A minibinder for an archaeal acylphosphatase

This site on an archaeal acylphosphatase poses a mixed chemical problem. Lysines, arginines and glutamates lie among exposed loop backbone, a tyrosine and a few aliphatic side chains, and any polar group that a binder covers has to be compensated for the water it loses. The binder here is a 90-residue minibinder. All structures and outcomes below come from computation, and none has been checked in the laboratory.

Target sequence: MKRVHLFISGKVQGVYFRAFVKENAENMDVKGWVRNTDKGVEVLAEGTEENIEVLLKNCEEGSPTSLVENLEITEGKYTGEFNKFAILR

Starting binder: GEINLMIKFYSEEDALEAKEELENILKDKDVGVDMDILGDGYIVEAIAVEDEEVNEDEPFNPLSKEEVDEIVALMKEKYGVPVKVHESSQ

Folding the sequences together gives this model.
């Protein structure tokens, strides 16, 4: 099990990107959340190493209408605190 | 599943007005309304959202089907624009 904290910048806020991230995470049983920030999109995700790697690849590619310019990844210690994947306000 | 909306405008004034109208219509719902630039136009989105702190006494209340129909009609009548409707598979 793996925990990652992502900061994603580019044209990622008004292009349905958060829903894209949530749908991908749910399909892979990845838990956590995604939200808009002042500088882009923030993701906190927990899942298997394999599924986290797939999520990261999908975030780098982005949604069809988005442009991911930068992806900062910080690995943390798995906590098991999440039971779903949510879009936060 | 949850219903999300995306609406493209070519007028910034129309997009800002529509954003304000949607925020007012949806003020008591678990929906975030956001606006941004997309290519030669402006995108207004209405997306199901949750709060960081869970309030167990308040049920999750995103866009209803009735509200989607109302918003589609409003956008067509007032601005002459279509609404892209996406329903989550969950």
């Amino acid at each position: 099990m793996k925990r990652v904290h992502l900061f994603i910048s580019g044209k990622v806020q008004g292009v349905y990107f958060r829903a894209f991230v949530k749908e991908n995470a749910e399909n892979m049983d990845v838990k956590g959340w995604v939200r808009n920030t002042d500088k882009g999109v923030e993701v906190l995700a927990e899942g298997t190493e394999e599924n986290i790697e797939v999520l990261l690849k999908n975030c780098e590619e982005g949604s069809p209408t988005s442009l991911v310019e930068n992806l900062e990844i910080t690995e943390g210690k798995y906590t098991g605190e999440f039971n779903k994947f949510a879009i936060l306000r | 599943g949850e219903i999300n909306l995306m609406i493209k405008f070519y007028s910034e004034e129309d997009a800002l007005e529509a954003k304000e109208e949607l925020e007012n219509i949806l003020k008591d719902k678990d929906v975030g309304v956001d606006m941004d630039i997309l290519g030669d136009g402006y995108i207004v989105e209405a997306i199901a959202v949750e709060d960081e702190e869970v309030n167990e006494d308040e049920p999750f209340n995103p866009l209803s089907k009735e509200e989607v129909d109302e918003i589609v009609a409003l956008m067509k009548e007032k601005y002459g624009v279509p609404v892209k409707v996406h329903e989550s598979s969950q």

At the start, the binder's strands face target G14, V15, Y16 and R18, while its loop from V49 to E52 meets the target's C-terminal stretch. Each mutant is made from, and compared with, the reference, meaning the best design up to that point.

D36I replaces an aspartate in binder strand 2 that rests against target G14. The substitution is expected to hurt, and the starting design stays the reference. The mutant cannot be placed reliably on the target, so its contacts are unknown. A branched hydrophobic side chain may be a poor neighbour for exposed loop backbone.

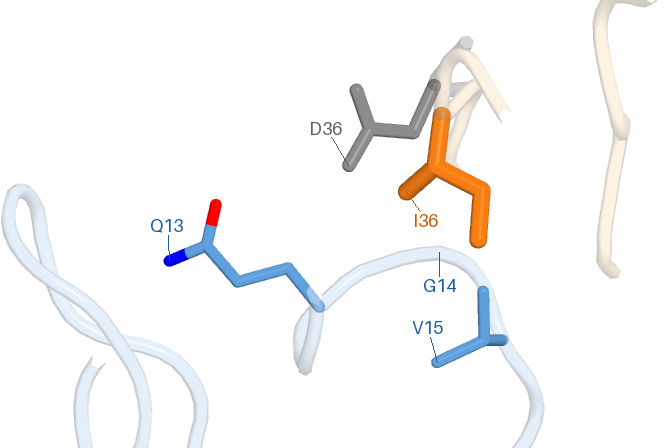
D36I laid onto the reference pose, with the old side chain gray, the new one orange and target Q13, G14 and V15 blue. Throughout, dashed lines are the polar contacts of just the one model drawn; the description keeps to bonds found in a majority of the models.

I37Q and I43Y come together. Binder I37, in strand 2, has no stable contact with the target, and I43, in strand 3, only grazes target G14. The pair is expected to help and becomes the reference. Y43 lies against target V15 and T65, while Q37 just reaches target K11. Binder M6 also picks up target T65, and target K11 gains a salt bridge from binder D36 and packing from L38. The larger ring plausibly fills space that isoleucine leaves open, though neither substitution is tried alone.

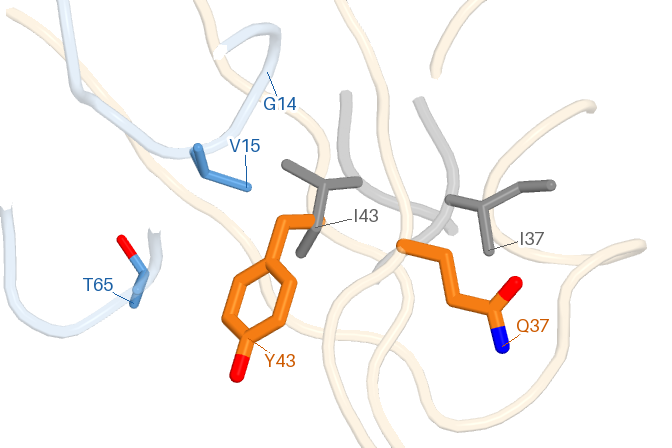
I43Y and I37Q with target G14, V15 and T65.

Y43H changes the ring that covers target V15 and T65, and D51N neutralizes a binder loop aspartate paired with target R89. Together they are expected to hurt, so neither is kept. H43 hydrogen-bonds to the backbone of target G14 in place of the tyrosine's packing, and N51 holds R89 by a hydrogen bond. Some contacts appear elsewhere, but binder M6 and L38 leave target T65, and binder D36 loses target K11. Reduced packing, the missing charge or both could be responsible.

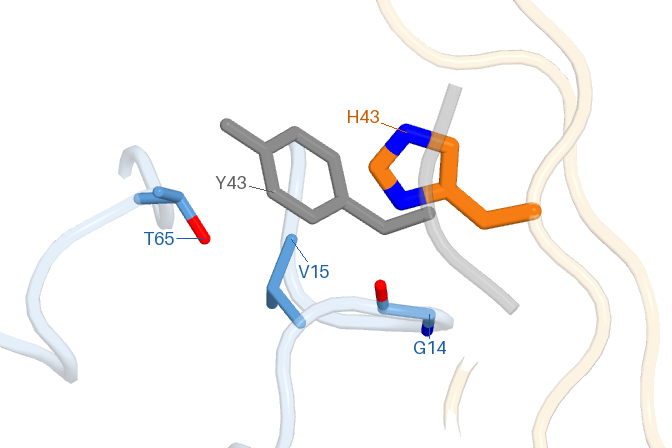
Y43H beside target G14, V15 and T65.

The next mutant combines G32D, at a strand 2 glycine with no lasting target contact, and H86R, at a strand 4 histidine that lies on target Y16 and hydrogen-bonds to Y16 and E23. These substitutions are expected to help, and both are carried forward. D32 forms a salt bridge with target R18, and R86 forms one with E23 while staying against Y16. Among other shifts, binder E52 reaches target L88 and binder S88 bonds to target E26. Each new charge meets an opposite one, a likely source of the gain, but their shares cannot be separated.

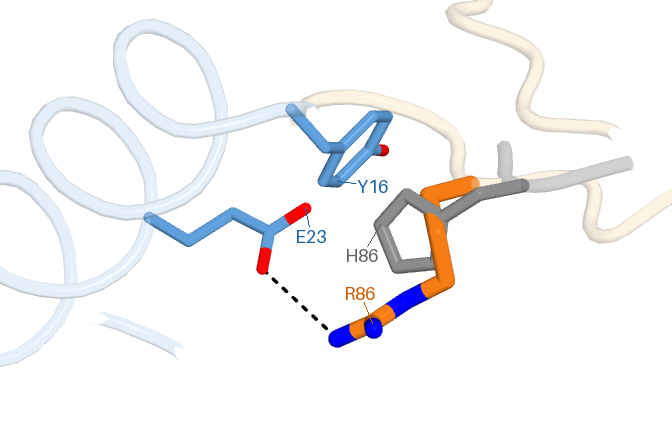
H86R with target Y16 and E23.

E45R reverses a charge in binder strand 3. The glutamate sits against target G14, hydrogen-bonds to the backbone of G14 and Y16, and pairs with target R18. The reversal is expected to hurt badly and is dropped. No dependable pose emerges. Arginine cannot accept hydrogen bonds from backbone amides as a carboxylate does, and it would probably be repelled by R18.

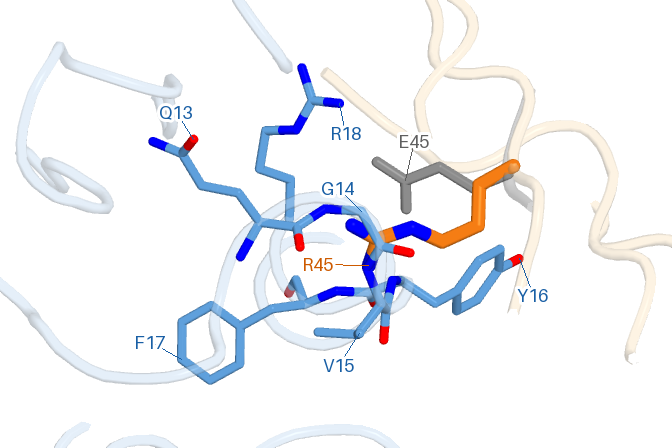
E45R laid onto the reference pose, with target Q13 through R18.

D51L puts a hydrophobic side chain in place of the binder aspartate that pairs with target R89. It is expected to hurt, leaving the reference as it is. Leucine still lies against R89, and binder D32 gains a salt bridge to that arginine. Apparently these contacts do not make up for the aspartate's own ion pair.

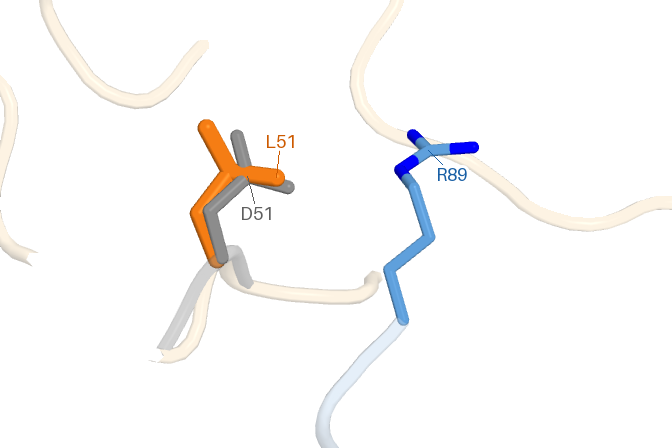
D51L next to target R89.

L16K, L38N and E66K form one mutant. Binder L16 and E66 sit in helices 1 and 2 without persistent target contacts, whereas L38, in strand 2, leans on target T65 and S66. The set is expected to help, and all three enter the reference. N38 stays against T65 and adds a hydrogen bond to its backbone, although the salt bridge from binder D36 to target K11 disappears. An amide may suit this polar loop better than leucine does, but the helix substitutions could also contribute.

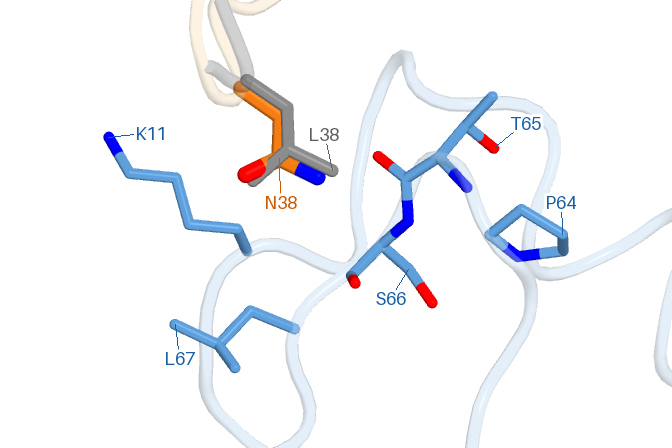
L38N with target K11 and P64 through L67.

D36F, V49E and Q90H alter three separate parts of the binder. D36 now only brushes target K11 and Q13 to V15, loop residue V49 rests on target R89, and terminal Q90 skims target E26. This combination is expected to hurt severely and is discarded. Its placement is too uncertain for contacts to be read. Another hydrophobic residue at position 36 recalls D36I, but either companion could share the blame.

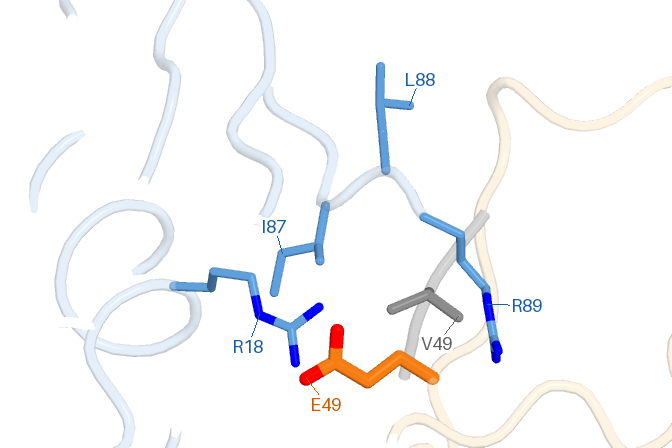
V49E with target R18, I87, L88 and R89.

D36V changes the same lightly engaged aspartate, this time alongside E50D. Binder loop residue E50 has a salt bridge to target K84 and backbone-to-backbone hydrogen bonds with target I87 and R89. The two are expected to hurt greatly, and the reference stands. The binder shifts on the target, with V36 against target Q13. D50 keeps K84 and I87 and touches target A86, but loses the backbone bond to R89, while binder N38 loses its bond to target T65. Either a hydrophobic residue at 36 or a shorter acid at 50 might cause the displacement.

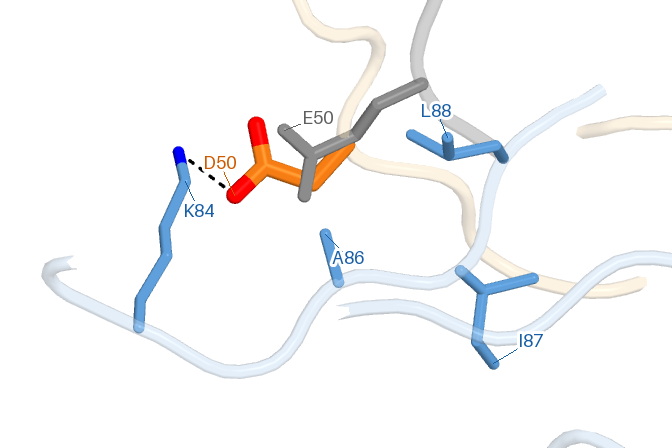
E50D with target K84, A86, I87 and L88.

Q37R replaces a binder glutamine in marginal contact with target K11, and E45F replaces the glutamate that engages target R18 and the backbone of G14 and Y16. The mutant is expected to hurt a great deal and is set aside. It has no trustworthy pose. As with E45R, loss of the carboxylate is a likely cause, although an arginine near K11 may add repulsion.

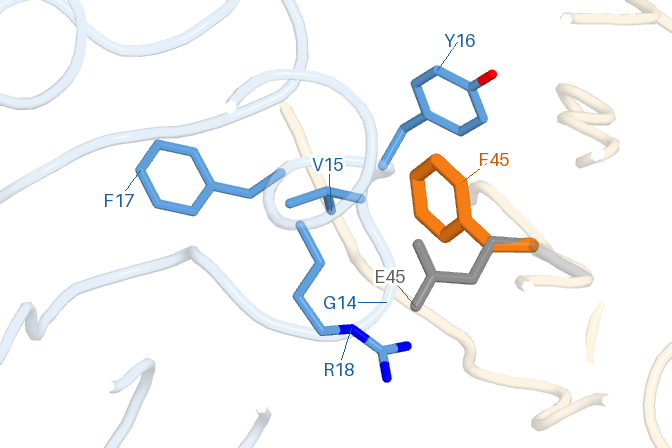
E45F laid onto the reference pose, with target G14 through R18.

In binder strand 1, M6L exchanges a methionine that touches both target Y16 and T65. Leucine is expected to help and joins the reference. It keeps Y16 and gives up T65, so the contacts alone do not explain the gain. A less flexible side chain may cost less to hold in place against the tyrosine.

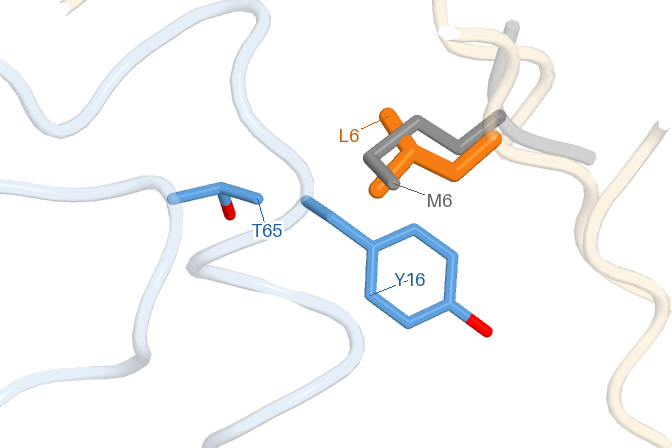
M6L with target Y16 and T65.

E13K and E58K reverse charges in binder helix 1 and a loop, where neither glutamate has a regular target partner. They are expected to make little difference and are not adopted. The lysines find no partner either, which suggests that charge at these positions matters little to the interface.

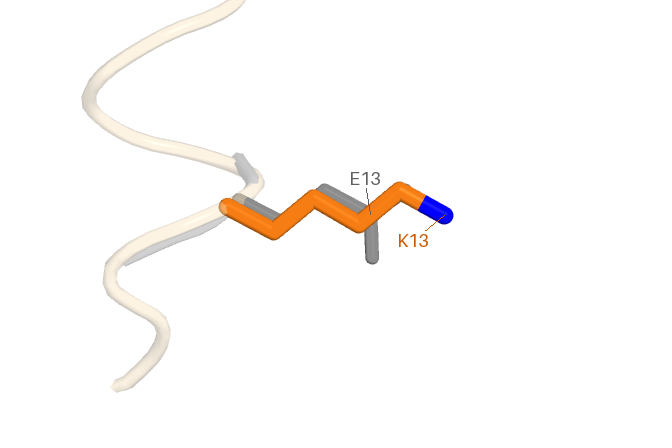
E13K, with no target residue near enough to draw.

L5I, A48Y and E70K are tried together. Binder L5 in strand 1 grazes target Y16, A48 in strand 3 grazes target I87, and E70 in helix 2 has no stable contact. The trio is expected to hurt substantially, and none is retained. The new side chains engage the target no more than the old ones, yet binder R86 loses its salt bridge to target E23 and binder Q90 comes off target E26. The effect may be indirect, through the binder's own packing.

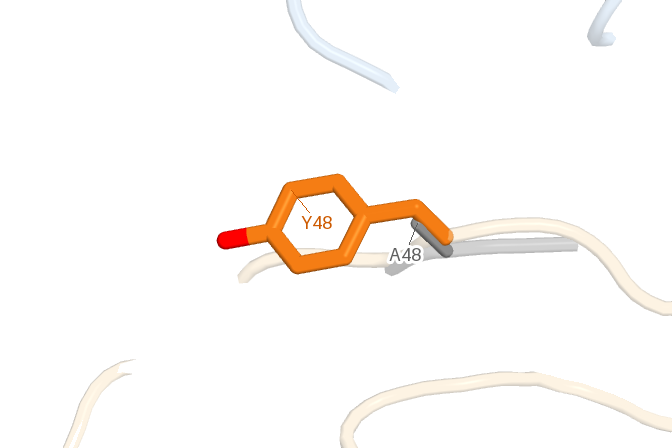
A48Y in the mutant with L5I and E70K, with no target residue close enough to show.

D51E lengthens by one methylene the binder acid that pairs with target R89. The longer side chain is expected to hurt, so aspartate stays. E51 keeps the salt bridge and also lies along R89, and new salt bridges form elsewhere, but binder N38 leaves target K11 and binder S89 loses its backbone bond to target E26. Taken with D51L and the mutant carrying D51N, this suggests that both charge and length matter here.

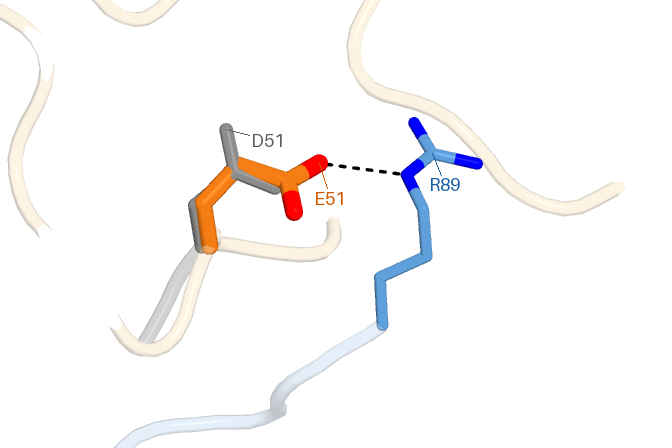
D51E beside target R89.

Another mutant pairs A48Y, at the alanine just touching target I87, with D51E, at the aspartate bridged to target R89. It is expected to hurt heavily and is not taken forward. E51 makes the same contacts as it does alone, Y48 scarcely meets I87, and binder Q37 and N38 lose contacts with target K11. Because D51E alone costs less, the extra penalty points to the tyrosine.

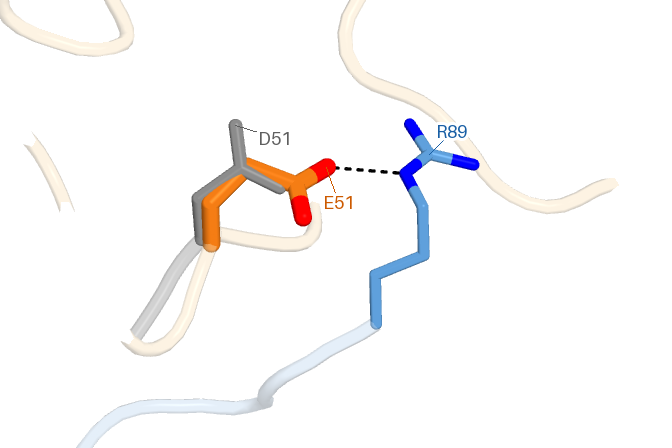
D51E in the mutant with A48Y, next to target R89.

A48Y is also combined with E70K, again replacing the alanine near target I87 and the unengaged helix 2 glutamate. This pair is expected to hurt markedly, and the reference is unchanged. Y48 adds no real contact and K70 finds none. Binder D34 gains a hydrogen bond to target N36, but those from binder Q37 to target K11 and from binder S88 and S89 to target E26 are lost. Every mutant with Y48 fares very poorly, perhaps because the bulky ring distorts the binder's sheet.

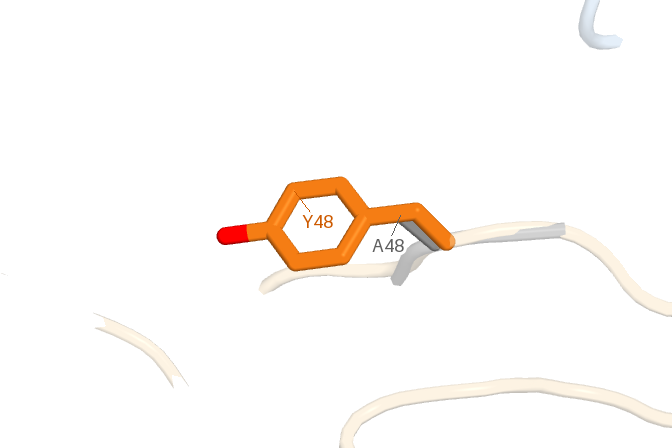
A48Y in the mutant with E70K, with no target residue within drawing range.

The best design overall is the reference established by M6L, which also carries L16K, G32D, I37Q, L38N, I43Y, E66K and H86R. It is predicted to be a far better binder than the start, and its interface is modelled with confidence.

Final binder: GEINLLIKFYSEEDAKEAKEELENILKDKDVDVDMDQNGDGYYVEAIAVEDEEVNEDEPFNPLSKKEVDEIVALMKEKYGVPVKVRESSQ

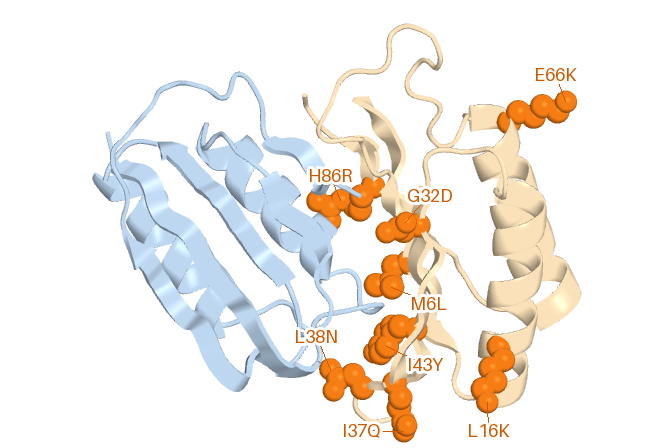
The whole final complex, with the target pale blue, the binder pale orange and side chains that differ from the start as orange spheres.

The predictions favor a binder that meets this target's basic residues with well-placed acids. Binder E45 has the clearest support, engaging target R18 and the backbone of G14 and Y16, with binder D32 and D34 also pairing with R18. At the target's C-terminus, aspartate is the preferred residue at binder position 51, opposite R89, while binder E50 pairs with target K84 and bonds backbone to backbone with I87 and R89.

Around these charges, the favored design covers target Y16 with binder N4, L6, I47 and R86, the arginine also reaching target E23. It sets a tyrosine at position 43 against target V15 and T65, and a small amide at 38 against the T65 backbone. Of the adopted substitutions, only M6L is supported on its own, and the rest are supported in groups.

The predictions argue against replacing the carboxylate at binder position 45, putting hydrophobic residues at 36, lengthening or neutralizing D51, and placing a bulky ring at 48. A new salt bridge does not assure an improvement, since several mutants gain one and are still expected to hurt.